The target was a flavodoxin domain-containing protein from Eubacteriales, and the sequence used may represent a single domain of it. The site comprised a helix, neighbouring strands and the adjoining loops, and the binder was a nanobody (VHH).

Target sequence: MKTMILFGSTYGYTKECAIKLANELEGEVCLVNIGKGTIPALDSYDTILIGGSIYMGQIQKKIKEYCISNEAALKNKNLGFFISCGTPDNFDDNIINAFPEPLLKSALSIENFGGELRTDKMKLSHKLITNLMKKATAKENNPQTKPLPQNIEKMVQTIQSKCH

Starting nanobody: EVQLVESGGGVVQPGGSLRLSCAASGFTVSDYLMYWYRQAAGIERELIARIRIGGGTEYVDSVKGRFTISRDNSENTMYLQMNSLRAEDTGLYYCAKMDPDIDTPLGNIWGQGTLVTVSS

Co-folded model of the target and the binder:
């Protein structure tokens, strides 16, 4: 099995999830940050896993544009999608907003990896805003920032059980 | 600065053995998914072995049972022990580190390679 993981990440949590996903999958895995690198041709990959972080209901523009531009080629692949969203109740809406419906219908696995506020890895202005949000969230319970690492394992199991 | 330096290549007879080293600087080898690739003349690089963050190893069928990937955290070095070498094992051997933030082929940081020649 030859897998490409294509992801967008702003603050590092989605990157950490993608690294864990790559480490647990069998076979050759290519991990590509869409904000940083040249995306390899799809021809040599059996499995394509695409994901990103949700900010204000939107996935990274480059991820969405890639999926639209490559829809026909992606439909022919073993396909998975993931998002990093700290608000699990919004999962269905965030997935539909993030990825083209025809690709979602052909996907083998669609998962939310959750979210985590990482003040130690943010820019100073983001760190100040995040600290205020953490204080407010702690008063009202904090389901919006919950990491869901079990869903990474679920994607791995689903992909490996369904791929030829 | 992250760097990978391969060594240990050379000329060997069929059936012989070599041990390749990949000395790492700028990161800890046990913290990353790492690979050995090889490139025969006129062909794209092919994966031959990988070692996971947790230490699990995987090999392509053509090298299974003959090659062993390992690492030594005290030396910050990854190894490829190559036994029962064949003529088709001739090529340039690269180590690679998965790096999702780098703009390079396959999303890896690469060494410069070390040449292995298997000839009678």
């Amino acid at each position: 099995m030859k897998t490409m993981i294509l992801f967008g990440s702003t603050y590092g949590y989605t990157k950490e999830c993608a690294i864990k996903l790559a480490n647990e999958l069998e076979g050759e895995v290519c991990l590509v940050n869409i904000g940083k690198g040249t995306i390899p041709a799809l021809d040599s990959y059996d499995t394509i896993l695409i994901g990103g972080s949700i900010y204000m209901g939107q996935i990274q523009k480059k991820i969405k544009e890639y999926c639209i531009s490559n829809e026909a080629a992606l439909k022919n692949k073993n396909l998975g999608f993931f998002i990093s969203c700290g608000t699990p109740d919004n999962f269905d809406d965030n997935i539909i907003n993030a990825f083209p419906e025809p690709l979602l219908k052909s996907a083998l696995s669609i998962e939310n990896f959750g979210g985590e506020l990482r003040t130690d890895k943010m820019k100073l202005s983001h760190k100040l805003i995040t600290n205020l949000m953490k204080k407010a969230t702690a008063k009202e319970n904090n389901p919006q920032t919950k990491p869901l690492p079990q869903n990474i394992e679920k994607m791995v199991q689903t992909i490996q059980s369904k791929c030829h | 600065e992250v760097q990978l330096v391969e060594s240990g290549g050379g000329v060997v007879q069929p059936g012989g053995s070599l041990r390749l080293s990949c000395a790492a600087s700028g990161f800890t080898v046990s913290d990353y998914l790492m690979y050995w690739y090889r490139q025969a003349a006129g062909i794209e690089r092919e994966l031959i072995a990988r070692i996971r963050i947790g230490g699990g190893t995987e090999y392509v069928d053509s090298v299974k049972g003959r090659f062993t990937i390992s690492r030594d955290n005290s030396e910050n070095t990854m190894y490829l022990q190559m036994n029962s070498l064949r003529a088709e094992d001739t090529g340039l051997y690269y180590c690679a580190k998965m790096d999702p933030d780098i703009d390079t082929p396959l999303g890896n940081i690469w060494g410069q390679g070390t040449l292995v020649t298997v000839s009678s």

Every structure and binding outcome described here came from computation, not experiment. Residues are numbered sequentially along each chain, without an antibody numbering scheme. Each trial was compared with the parent sequence, meaning the best design up to that point.

## Trial 1: L33R

Leu33 in the binder's CDR1 rested against Ala22 of the target helix. With arginine in its place, the nanobody was predicted to bind far worse. No reliable pose emerged, but a long, charged side chain probably suited this small nonpolar contact poorly.

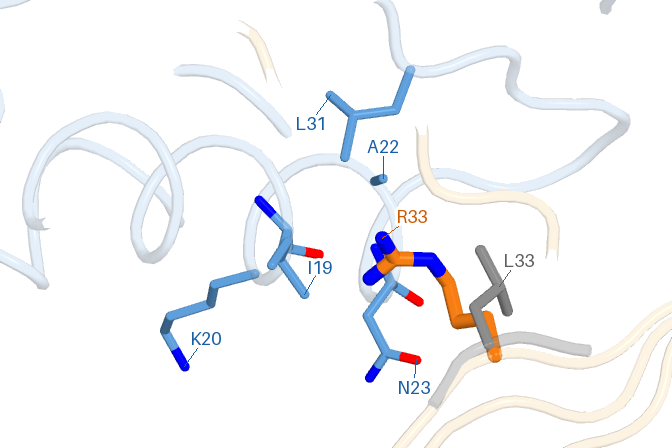
L33R laid onto the parent's pose, with the old side chain gray, the new one orange, and target Ile19, Lys20, Ala22, Asn23 and Leu31 blue. Each close-up shows one of several predicted models, with close polar atoms joined by dashes; a bond that most other predictions lack is treated as absent in the text.

## Trial 2: R52S

This change shortened CDR2 Arg52, which lay against target Asn23 and hydrogen-bonded to the backbone of Asn23 and Leu25. The serine variant was predicted to bind worse and could not be placed with confidence. Serine presumably lacked the reach to bond with the end of the helix.

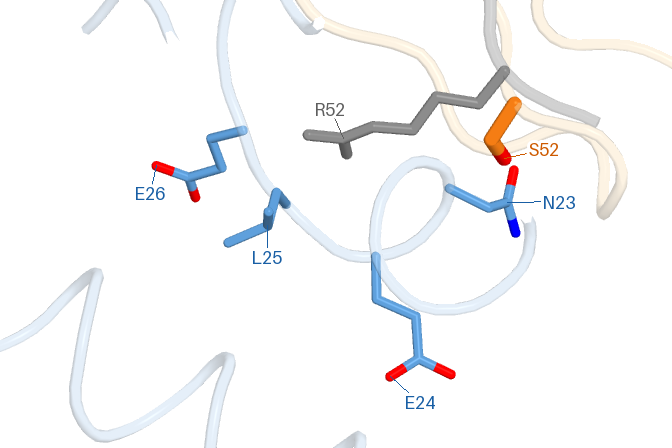
R52S beside target Asn23, Glu24, Leu25 and Glu26.

## Trial 3: L106G

Glycine replaced CDR3 Leu106, which only grazed target Cys30, Leu31 and Tyr45. The variant was predicted to bind better and became the parent sequence. Gly106 still brushed Cys30 and Leu31, and binder Asp103 settled against target Thr38. Binder Arg52 lost its bond to target Leu25, and binder Asp101 its packing against target Lys15. Removing a bulky, little-used side chain may have let the loop sit more comfortably.

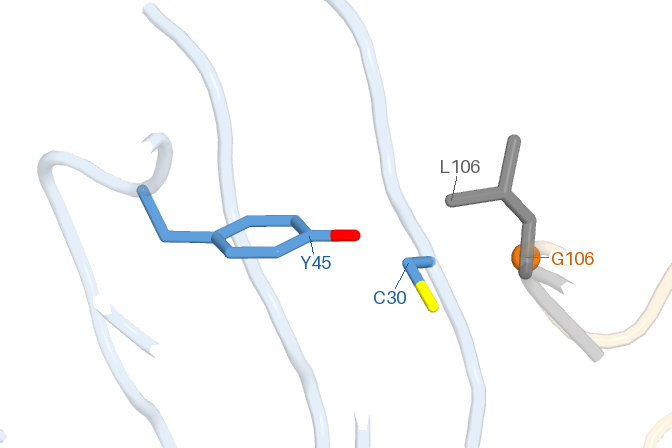
L106G with target Cys30 and Tyr45.

## Trial 4: D103H

CDR3 Asp103 touched target Gly37 and Thr38, hydrogen-bonding to both the backbone and side chain of the latter. A histidine here was predicted to make binding worse. It lay against target Lys36 and Gly37 and bonded to the Gly37 backbone, giving up Thr38. The larger ring may have fitted this target loop less well.

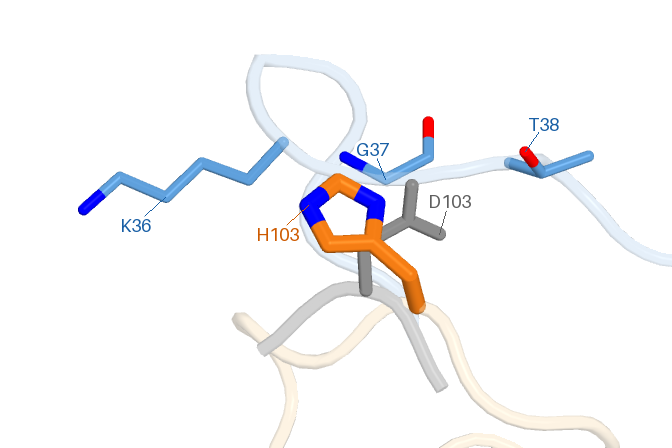
D103H near target Lys36, Gly37 and Thr38.

## Trial 5: I102T

Ile102 of CDR3, in marginal contact with target Gly37, was changed to threonine. The result was predicted to bind better, and the change was carried forward. Thr102 only skimmed target Lys36 and Gly37, while binder Asp101 and Asp103 lost their hydrogen bonds to target Asn33 and Thr38, respectively. The contacts did not explain the improvement.

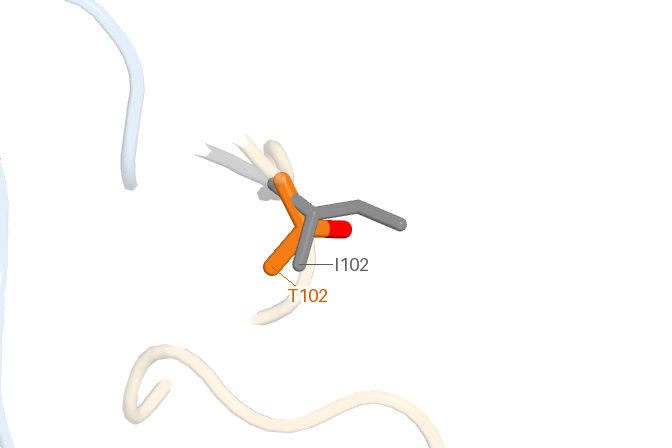
I102T, with no target residue near enough to be drawn.

## Trial 6: I53A

Alanine was substituted for CDR2 Ile53, which leaned on target Asn23 and bonded to it through its own backbone. Predicted binding was worse. The backbone bond survived, but the packing disappeared, as did that of binder Leu33 against target Ala22 and Asn23. Isoleucine probably helped to support this shared patch on the helix.

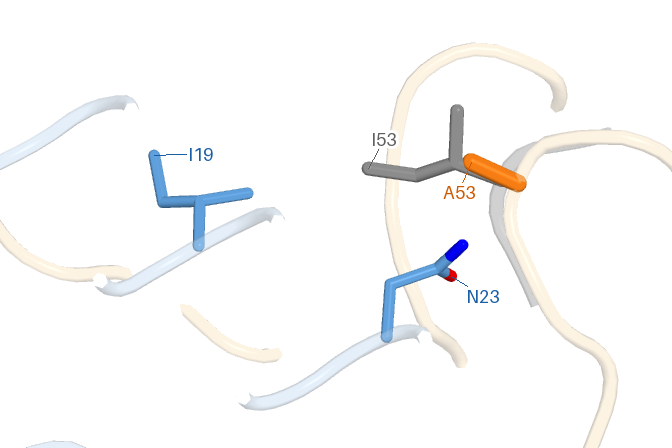
I53A with target Ile19 and Asn23.

## Trial 7: R50G

CDR2 Arg50 hydrogen-bonded to the target backbone at Ala22, Leu25 and Gly27. Reducing it to glycine gave a design predicted to bind worse. Gly50 made no persistent contact, and binder Tyr35 lost its bond to the backbone of target Val29. The likely cost was the guanidinium group, which is well suited to the free carbonyls at a helix end.

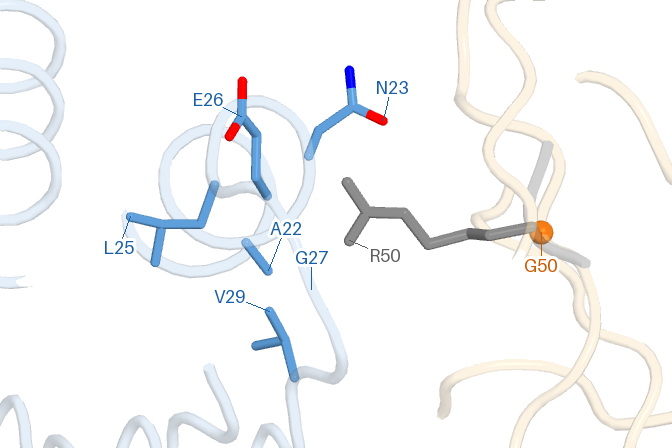
R50G with target residues including Ala22, Leu25, Gly27 and Val29.

## Trial 8: D103P

Proline replaced binder Asp103, which by now only brushed target Lys36, Gly37 and Thr38. This design was predicted to bind better and took over as the parent sequence. The Pro103 backbone bonded to target Thr38. Binder Pro100 gained packing against target Val32 and a backbone-to-backbone bond with Asn33, to which binder Asp101 also bonded again. Binder Tyr35 and Met98 lost contacts with target Val29, and binder Arg50 its bond to target Gly27. Proline may have restrained CDR3 in a shape that matched the target's strand and loop.

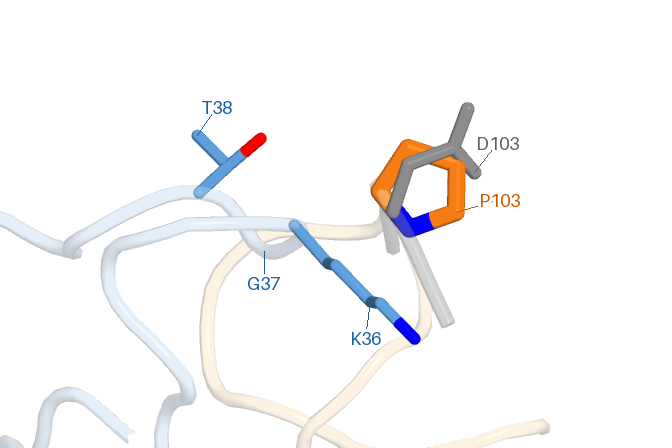
D103P beside target Lys36, Gly37 and Thr38.

## Trial 9: T102I

Binder Thr102, lightly touching target Lys36, Gly37 and Thr38, was returned to isoleucine. The reversion was predicted to bind worse. Ile102 made the same faint contacts, but a backbone-to-backbone bond between binder Gly106 and target Thr38 was lost. Threonine had now been favored in two backgrounds, perhaps through loop shape or because a polar residue tolerates solvent better.

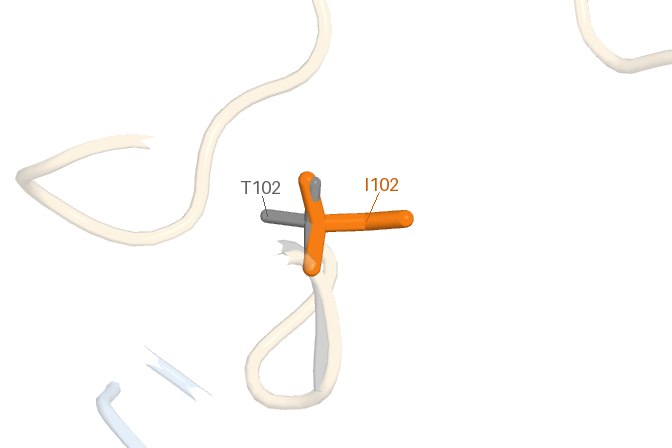
T102I, with no target residue within drawing range.

## Trial 10: L33H

Binder Leu33, then seated against target Ala22 and Asn23, was exchanged for histidine. The prediction was for far worse binding, with no dependable pose. Together with the arginine variant, this suggested that the position needed a compact aliphatic side chain against the helix.

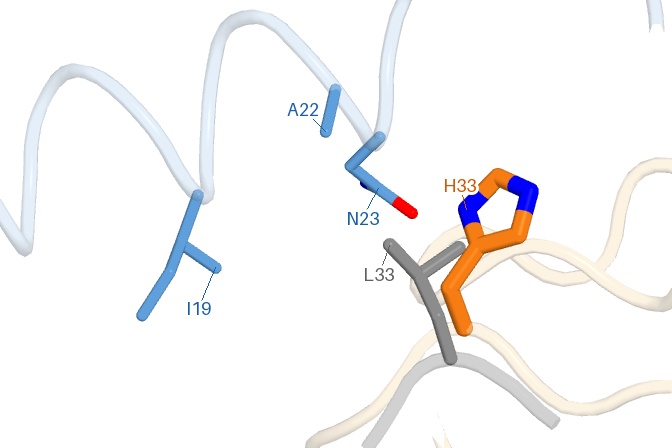
L33H near target Ile19, Ala22 and Asn23.

## Trial 11: D101N

CDR3 Asp101 formed salt bridges with target Lys15 and Lys36, lay against Lys36 and hydrogen-bonded to Asn33. The asparagine variant was predicted to bind far worse. It kept the hydrogen bond and packing but lost the salt bridges, and the backbone bond from binder Gly106 to target Thr38 also went. Because the two side chains are similar in size, the missing negative charge was the likeliest cause.

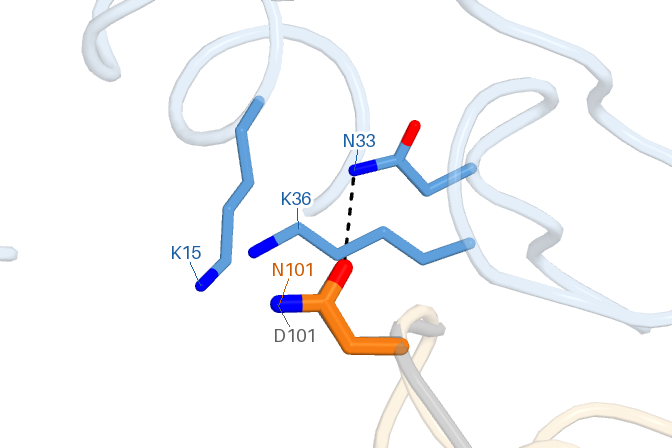
D101N with target Lys15, Asn33 and Lys36.

## Trial 12: I53R

Arginine took the place of binder Ile53, which had both packing and a backbone bond to target Asn23. The design was predicted to bind worse. Arg53 nevertheless kept both interactions and reached target Ile19, while binder Tyr35 and Arg50 regained bonds to the target backbone at Val29 and Gly27. These contacts did not account for the decline, although partly burying a charge may have been costly.

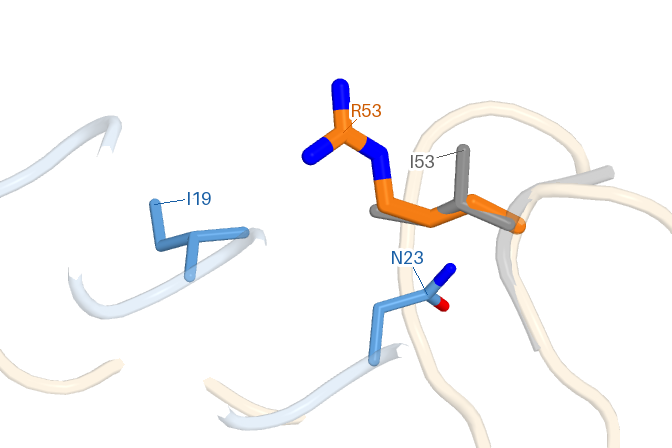
I53R beside target Ile19 and Asn23.

## Trial 13: P100I

CDR3 Pro100 nestled against target Phe7, Leu31 and Val32, with a backbone-to-backbone bond to Asn33. With isoleucine there, the nanobody was predicted to bind far worse. Ile100 touched target Phe7, Lys15, Ile19 and Leu31 but gave up the Val32 and Asn33 interactions. Binder Pro103, Pro105 and Gly106 all lost contacts with target Thr38, suggesting that the loop had shifted.

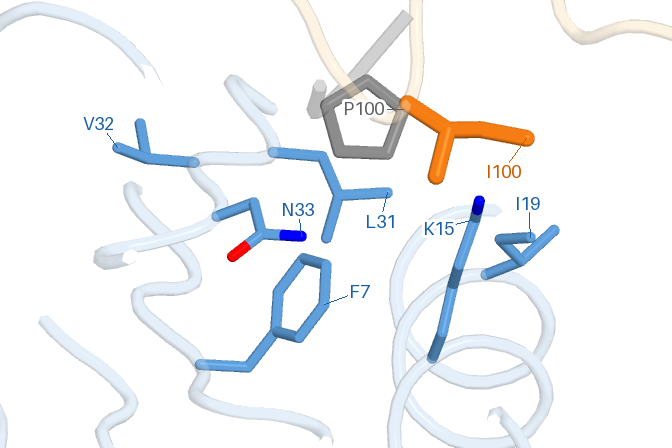
P100I among target Phe7, Lys15, Ile19, Leu31, Val32 and Asn33.

## Trial 14: P100W

Tryptophan was tried in place of binder Pro100, at the same patch of target Phe7, Leu31, Val32 and Asn33. It too was predicted to bind far worse. Trp100 had the same partners as isoleucine. Binder contacts with target Gly27 and Val29 returned, but binder Leu33 parted from target Ala22, and binder Asp101 from target Lys36. Hydrophobicity alone seemed insufficient, and proline's compact ring and constrained backbone probably mattered.

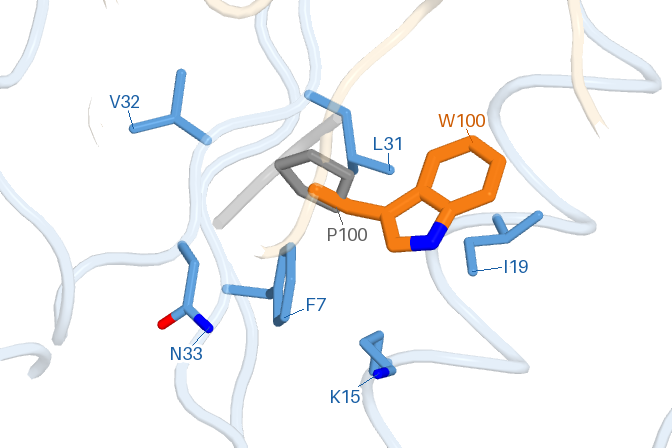
P100W among target Phe7, Lys15, Ile19, Leu31, Val32 and Asn33.

## Trial 15: I53N

Binder Ile53, resting on target Asn23, was changed to asparagine. Far worse binding was predicted. Asn53 kept the backbone bond to Asn23 and traded packing for a side-chain hydrogen bond. Bonds to target Gly27 and Val29 returned, but binder Glu58 approached the like-charged target Glu26, and binder Gly106 lost its bond to target Thr38. With the alanine and arginine variants, this pointed to a preference for nonpolar bulk.

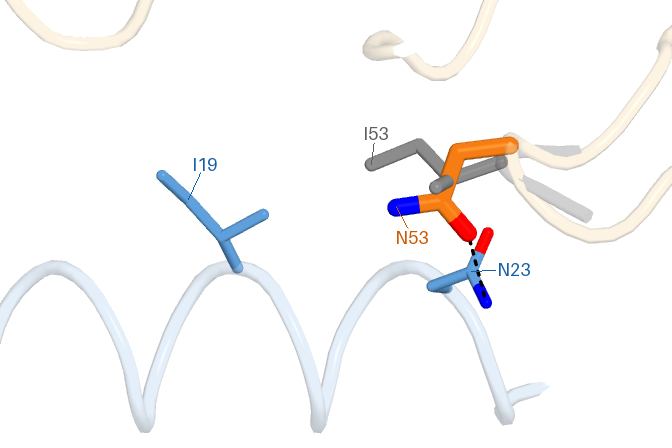
I53N with target Ile19 and Asn23.

## What the predictions favored

The best design carried I102T, D103P and L106G and was predicted to bind far better than the starting nanobody, with a confidently modelled interface.

Final sequence: EVQLVESGGGVVQPGGSLRLSCAASGFTVSDYLMYWYRQAAGIERELIARIRIGGGTEYVDSVKGRFTISRDNSENTMYLQMNSLRAEDTGLYYCAKMDPDTPTPGGNIWGQGTLVTVSS

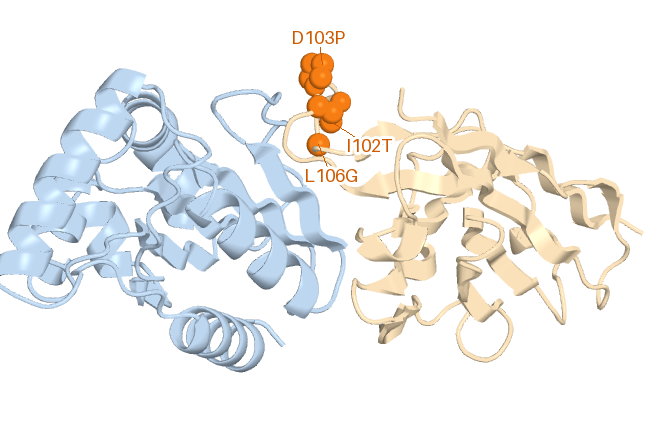
The whole final complex, with the target pale blue, the binder pale orange and the side chains that differ from the start as orange spheres.

Along the target helix, the predictions favored medium-sized aliphatic residues at binder positions 33 and 53, against target Ala22 and Asn23, and arginines at 50 and 52 to bond with the backbone at the helix end. Binder Tyr37 and Leu47 met target Glu28, and binder Glu58, Met98 and Pro105 added contacts, but none of these was varied.

In CDR3, they favored proline at 100 against target Phe7, Leu31 and Val32, and a negative charge at 101 between target Lys15 and Lys36. Binder Thr102, Pro103 and Gly106 suited a loop that bonded to target Thr38 through its backbone. The changes most disfavored were charged or polar residues at binder position 33, asparagine at 53, larger hydrophobic residues at 100 and loss of the charge at 101. Shortening binder Arg50, Arg52 or Ile53, or placing arginine at 53, was also predicted to weaken binding.